# Minibinder variants against the growth inhibitor PemK

Target, PemK from Alphaproteobacteria: MRRGDVWTVEGAGDRAGDPPRPVVIVQDSCFDGAASMTVCAFTTDETEAPLFRPSVEPNERNGLRATSRLMADKITTVSRARFGEQIGHLDDEDIQRLNQAMLSFFGLAVSPRAKRETEPMGL

Starting binder: SEAEAVLARIQRNRSPEQLQRVADNFGEIEDPGVYRVLLRLVAEYLGVTPEELDGVIKYILSQ

All structures and outcomes here are computed predictions, not measurements.

## The binder's third helix and preceding loop

Problem: Does the binder mutation pair Leu38Arg/Tyr45His raise predicted binding over the starting design, the first incumbent?

Solution: It doesn't; it lowers it sharply, leaving no reliable placement. Binder Leu38 originally touches target Met102 and Phe106, and binder Tyr45 meets target Leu103 and Leu108. These greasy partners probably suit polar replacements poorly.

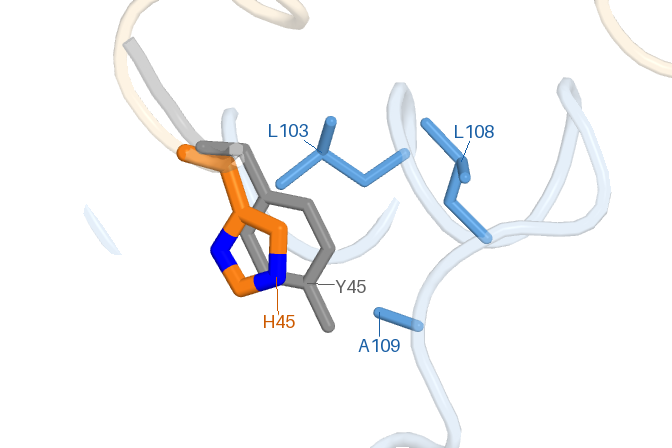
Tyr45His overlaid on the incumbent's pose, with the old side chain gray, the new orange, and target Leu103 and Leu108 blue. The close-ups each come from a single predicted structure, whose polar contacts are dashed; the description keeps to bonds found in a majority of the models.

Problem: Is the Arg40Lys candidate predicted to bind worse than the incumbent?

Solution: No, they're comparable. Lysine forms a salt bridge with target Asp28, perhaps offsetting the packing that binder positions 36 and 40 lose against target Phe31.

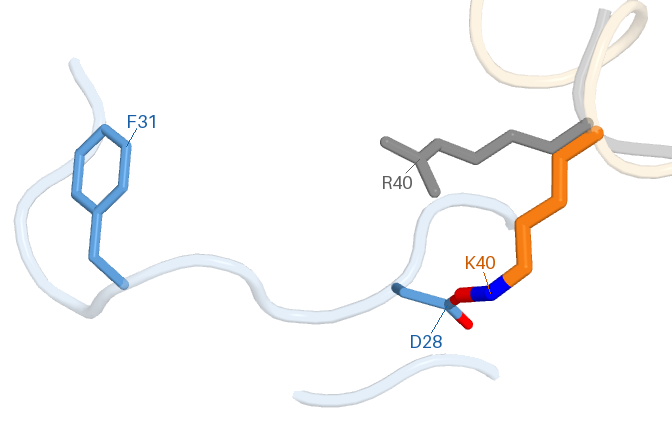
Arg40Lys beside target Asp28 and Phe31.

Problem: How does Leu41Trp affect affinity?

Solution: Predicted affinity decreases. Tryptophan keeps leucine's contacts with target Asn99, Met102 and Leu103 and adds Arg3, but binder Arg36 and Val37 lose target Phe31 and Val26, respectively. Its bulk may nudge the helix.

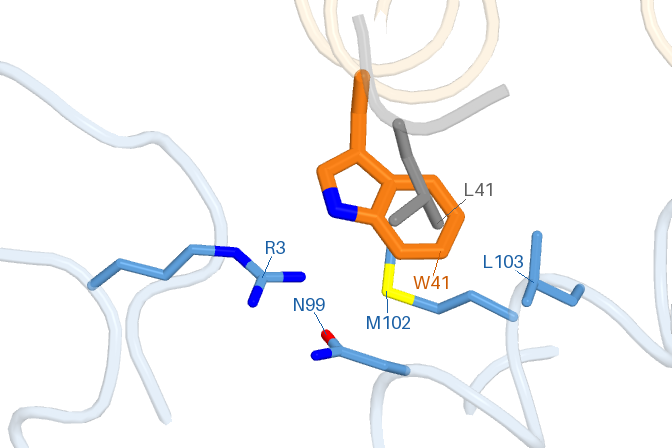
Leu41Trp among target Arg3, Asn99, Met102 and Leu103.

Problem: Does Gly33Leu/Leu41Gln count as stronger, weaker or unchanged?

Solution: Weaker, in the prediction. Where glycine made little contact, binder Leu33 reaches target Phe31, Ala34, Ser36 and Thr77. Binder Gln41 hydrogen-bonds to target Arg3 and Asn99 but gives up Leu103, a hydrophobic contact that the gains may not repay.

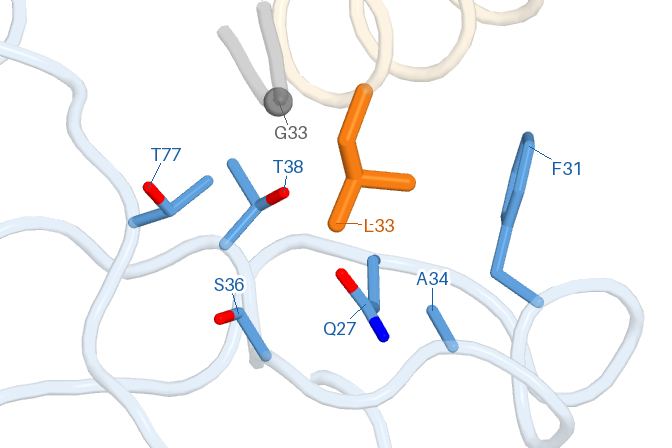
Gly33Leu near target Phe31, Ala34, Ser36 and Thr77.

Problem: Does Ile29Phe/Leu41Asp improve binding?

Solution: It doesn't; predicted binding falls steeply, and the binder's position becomes uncertain. Binder Ile29 previously touched target Phe106. Aspartate is the likelier culprit, since it would put a charge where leucine met target Met102 and Leu103.

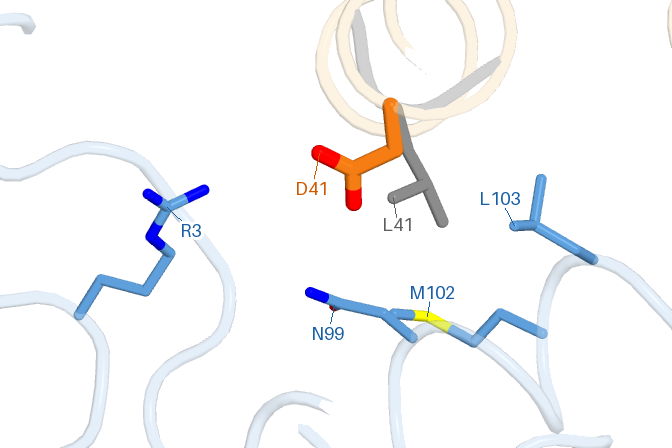
Leu41Asp overlaid on the incumbent's pose, near target Asn99, Met102 and Leu103.

Problem: Is Ile29Phe/Tyr45Phe worse at binding than the incumbent?

Solution: No, they're predicted to be similar, so the incumbent stays. Binder Phe29 keeps target Phe106 and adds Phe105, while binder Phe45 still covers target Leu103 and Leu108. This suggests that tyrosine's ring matters more than its hydroxyl.

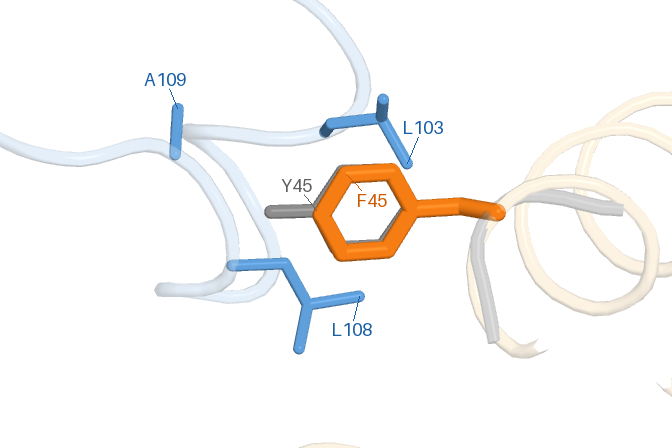
Tyr45Phe beside target Leu103 and Leu108.

Problem: What does Val42Trp do to affinity?

Solution: Computed affinity drops greatly, and no dependable complex emerges. Binder Val42 rests against target Leu108, in a space probably too tight for tryptophan.

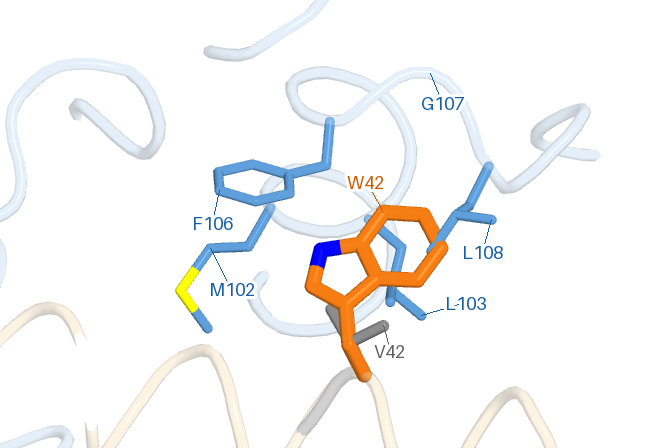
Val42Trp overlaid on the incumbent's pose, near target Leu103, Phe106 and Leu108.

Problem: Where does Arg36Phe/Leu41Gln belong: stronger, weaker or no change?

Solution: Much weaker, as modelled, and the binder shifts. Unlike arginine, binder Phe36 finds no lasting partner, and binder Arg40 also leaves target Phe31. Glutamine hydrogen-bonds to target Arg3 but again loses Leu103. Either mutation could contribute.

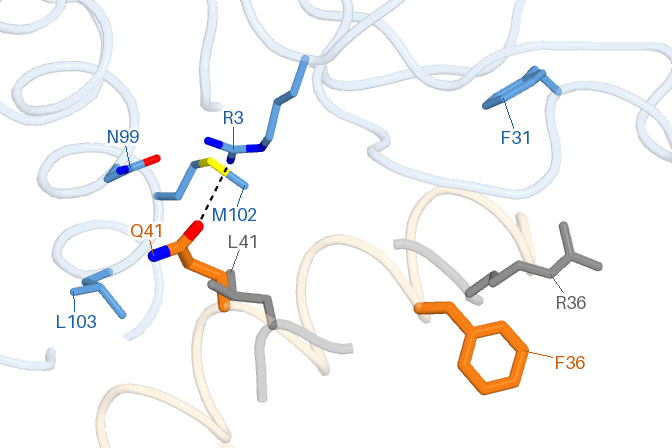
Arg36Phe/Leu41Gln with target Arg3, Phe31, Asn99 and Met102.

Problem: Does Val34Ala/Leu41Phe raise binding?

Solution: It does in the prediction, and this candidate becomes the incumbent. Binder Ala34 trades valine's packing against target Ile75 and Thr76 for a backbone hydrogen bond to Thr77, and binder Asp31 gains a bond to target Thr76. Binder Phe41 retains target Asn99, Met102 and Leu103. Alanine may allow a closer approach, and the ring may fill its site better, but their effects cannot be separated.

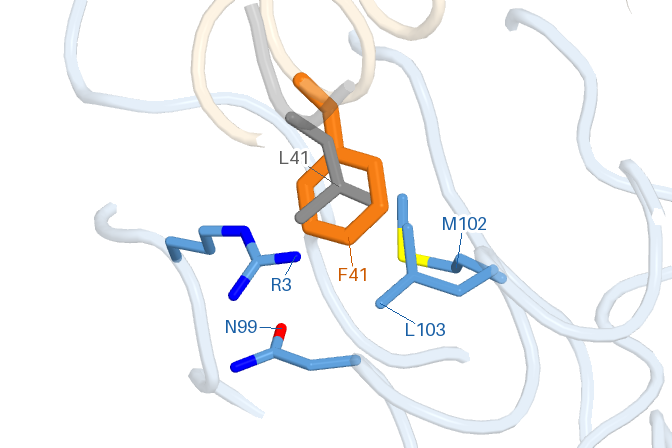
Leu41Phe among target Asn99, Met102 and Leu103.

## Around target Gly107 and Leu108

Problem: Does Gln18Tyr bind worse than the new incumbent?

Solution: Yes, it is predicted to be far worse. Tyrosine keeps glutamine's contact with target Leu108 but loses the hydrogen bond to the target's Gly107 backbone. That alone may not explain so large a drop.

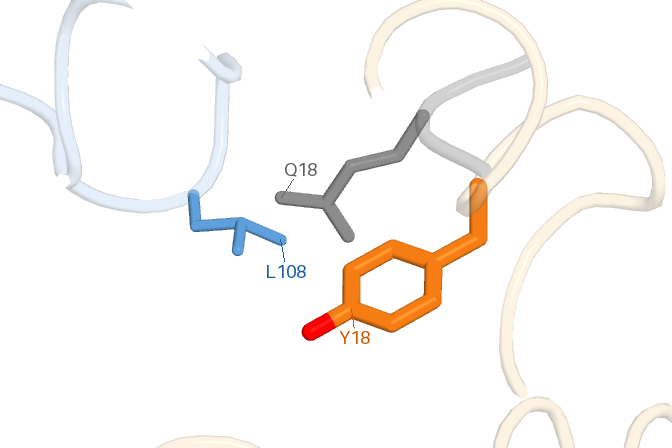
Gln18Tyr beside target Leu108, with the incumbent overlaid on the candidate's pose.

Problem: How does affinity respond to Val37Ala/Tyr45Asp?

Solution: Expected affinity decreases sharply. Binder Ala37 keeps target Gln27 and Thr38 but loses Val26, while binder Asp45 keeps target Leu103 but loses Leu108. Both plausibly leave hydrophobic surface uncovered.

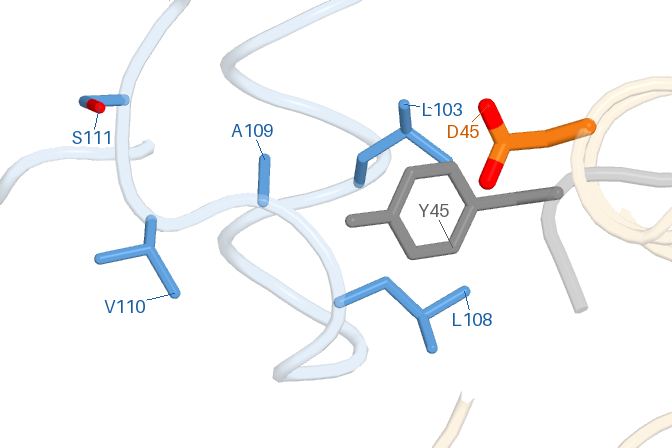
Tyr45Asp near target Leu103, Leu108 and Val110.

Problem: Is Gln18Phe/Val42Asn stronger, weaker or no different?

Solution: Far weaker by prediction, with no trustworthy docking. Phenylalanine cannot make glutamine's hydrogen bond to target Gly107, and asparagine would set a polar group where valine touches target Phe106. Either might be costly.

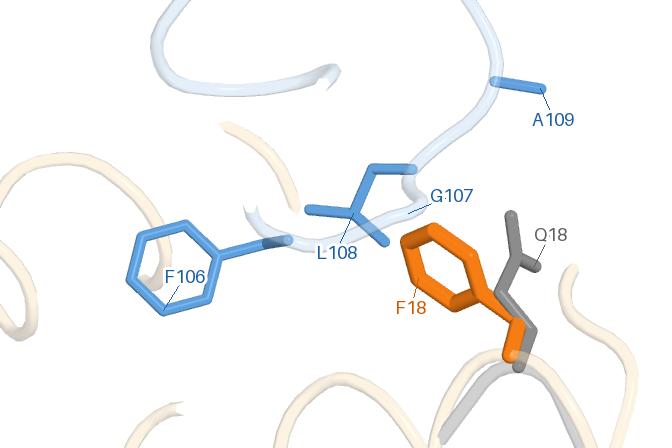
Gln18Phe overlaid on the incumbent's pose, near target Gly107 and Leu108.

Problem: Does Val22Trp strengthen binding?

Solution: It doesn't; modelled binding is much lower. Tryptophan keeps valine's contacts with target Phe106 and Leu108 and even hydrogen-bonds to the Phe106 backbone. However, binder Ala34 loses its bond to target Thr77, suggesting that bulk here disturbs the fit elsewhere.

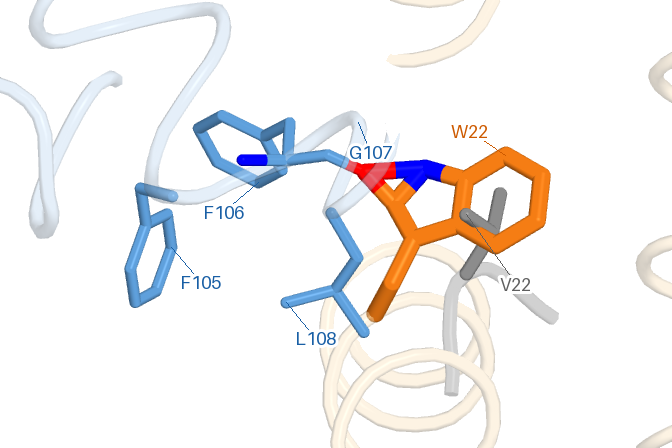
Val22Trp beside target Phe106 and Leu108.

## Target Phe105 and its helix

Problem: Is Asn25Arg a poorer binder than the incumbent?

Solution: No, it's predicted to be better, and it becomes the incumbent. Arginine preserves asparagine's hydrogen bond to the target's Phe105 backbone and its contact with Phe106, and also lies against Phe105. The longer side chain's packing apparently outweighs binder Gln18 losing target Gly107 and Leu108.

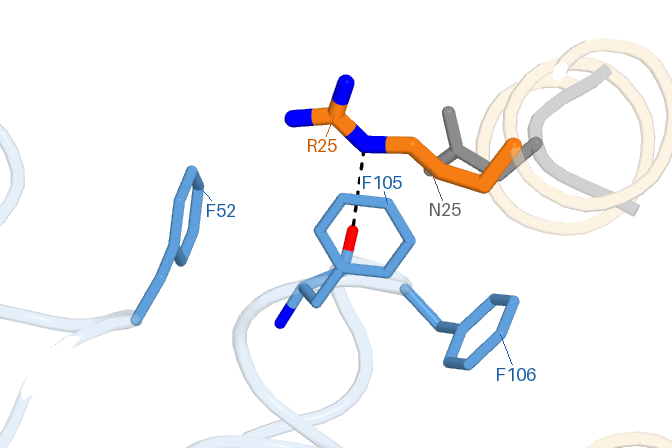
Asn25Arg with target Phe52, Phe105 and Phe106.

Problem: What effect does Val22Phe/Arg25Glu have on affinity?

Solution: Predicted affinity falls heavily. Binder Phe22 loses target Phe106, and binder Glu25 stays against target Phe105 but cannot donate a hydrogen bond to its backbone. Binder Tyr45 and Leu46 also part from target Leu108, hinting at a wider disturbance.

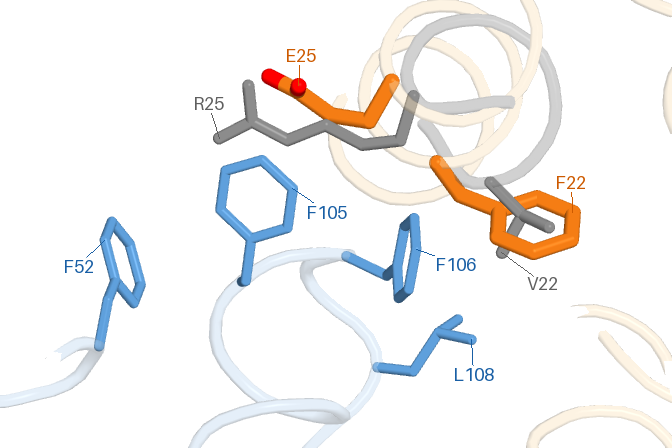
Val22Phe/Arg25Glu near target Phe105, Phe106 and Leu108.

Problem: Should Arg25Trp be classed as stronger, weaker or unchanged?

Solution: Much weaker, as computed. Tryptophan touches target Phe105 and Phe106 without arginine's hydrogen bond, and binder Ala34 and Leu38 lose target Ile75. Packing alone seems insufficient here.

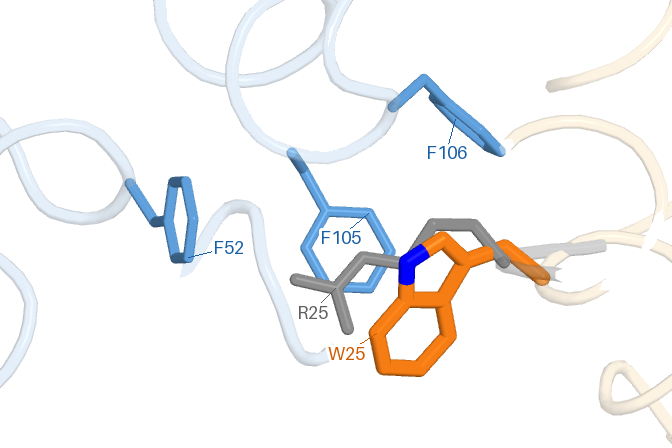
Arg25Trp beside target Phe52, Phe105 and Phe106.

Problem: Does Gln18Ser/Phe41Tyr increase binding?

Solution: It doesn't; it lowers predicted binding. Binder position 18 goes from grazing the target to having no stable contact. Binder Tyr41 keeps phenylalanine's packing and adds a hydrogen bond to target Asn99, so the contacts leave the decline unexplained.

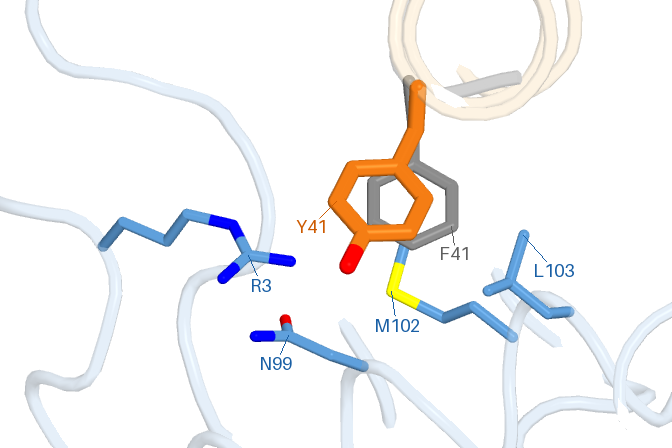
Phe41Tyr among target Asn99, Met102 and Leu103.

Problem: Is Arg25Tyr/Tyr45Ile worse at binding than the incumbent?

Solution: Yes, far worse in the prediction, which settles on no credible arrangement. The pair removes binder Arg25, bonded to target Phe105, and binder Tyr45, which covers target Leu103 and Leu108 and hydrogen-bonds to the latter's backbone. Either loss could matter.

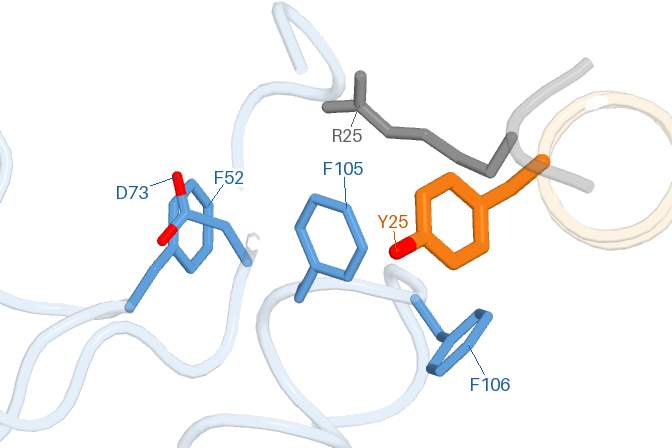
Arg25Tyr near target Phe52, Asp73, Phe105 and Phe106.

## The whole interface

The best design, Asn25Arg/Val34Ala/Leu41Phe, is predicted to bind far better than the start: SEAEAVLARIQRNRSPEQLQRVADRFGEIEDPGAYRVLLRFVAEYLGVTPEELDGVIKYILSQ

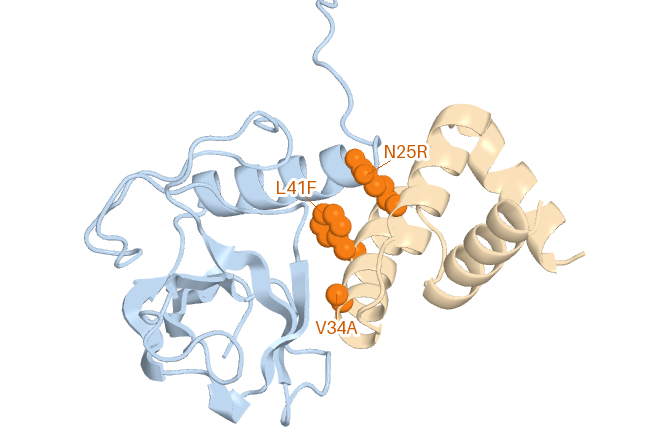
The final complex, with the target pale blue, the binder pale orange and the mutated side chains as orange spheres.

The predictions favor a closely fitted hydrophobic face over target Met102, Leu103, Phe106 and Leu108, supplied by binder Val22, Phe26, Leu38, Phe41, Val42, Tyr45 and Leu46. Binder Val37 extends it to target Val26. Compact side chains appear to suit binder positions 22 and 42, and an aromatic ring suits 45. Phenylalanine at 41 is favored together with alanine at 34.

Around this face, the favored design makes hydrogen bonds from binder Arg25 to the target's Phe105 backbone, and from binder Asp31 and Ala34 to the target strand carrying Thr77.

The predictions argue against tryptophan at binder positions 22, 25, 41 and 42, and against tyrosine at 18. Charged or small polar residues within the hydrophobic face also fare poorly, although that evidence comes only from paired mutations.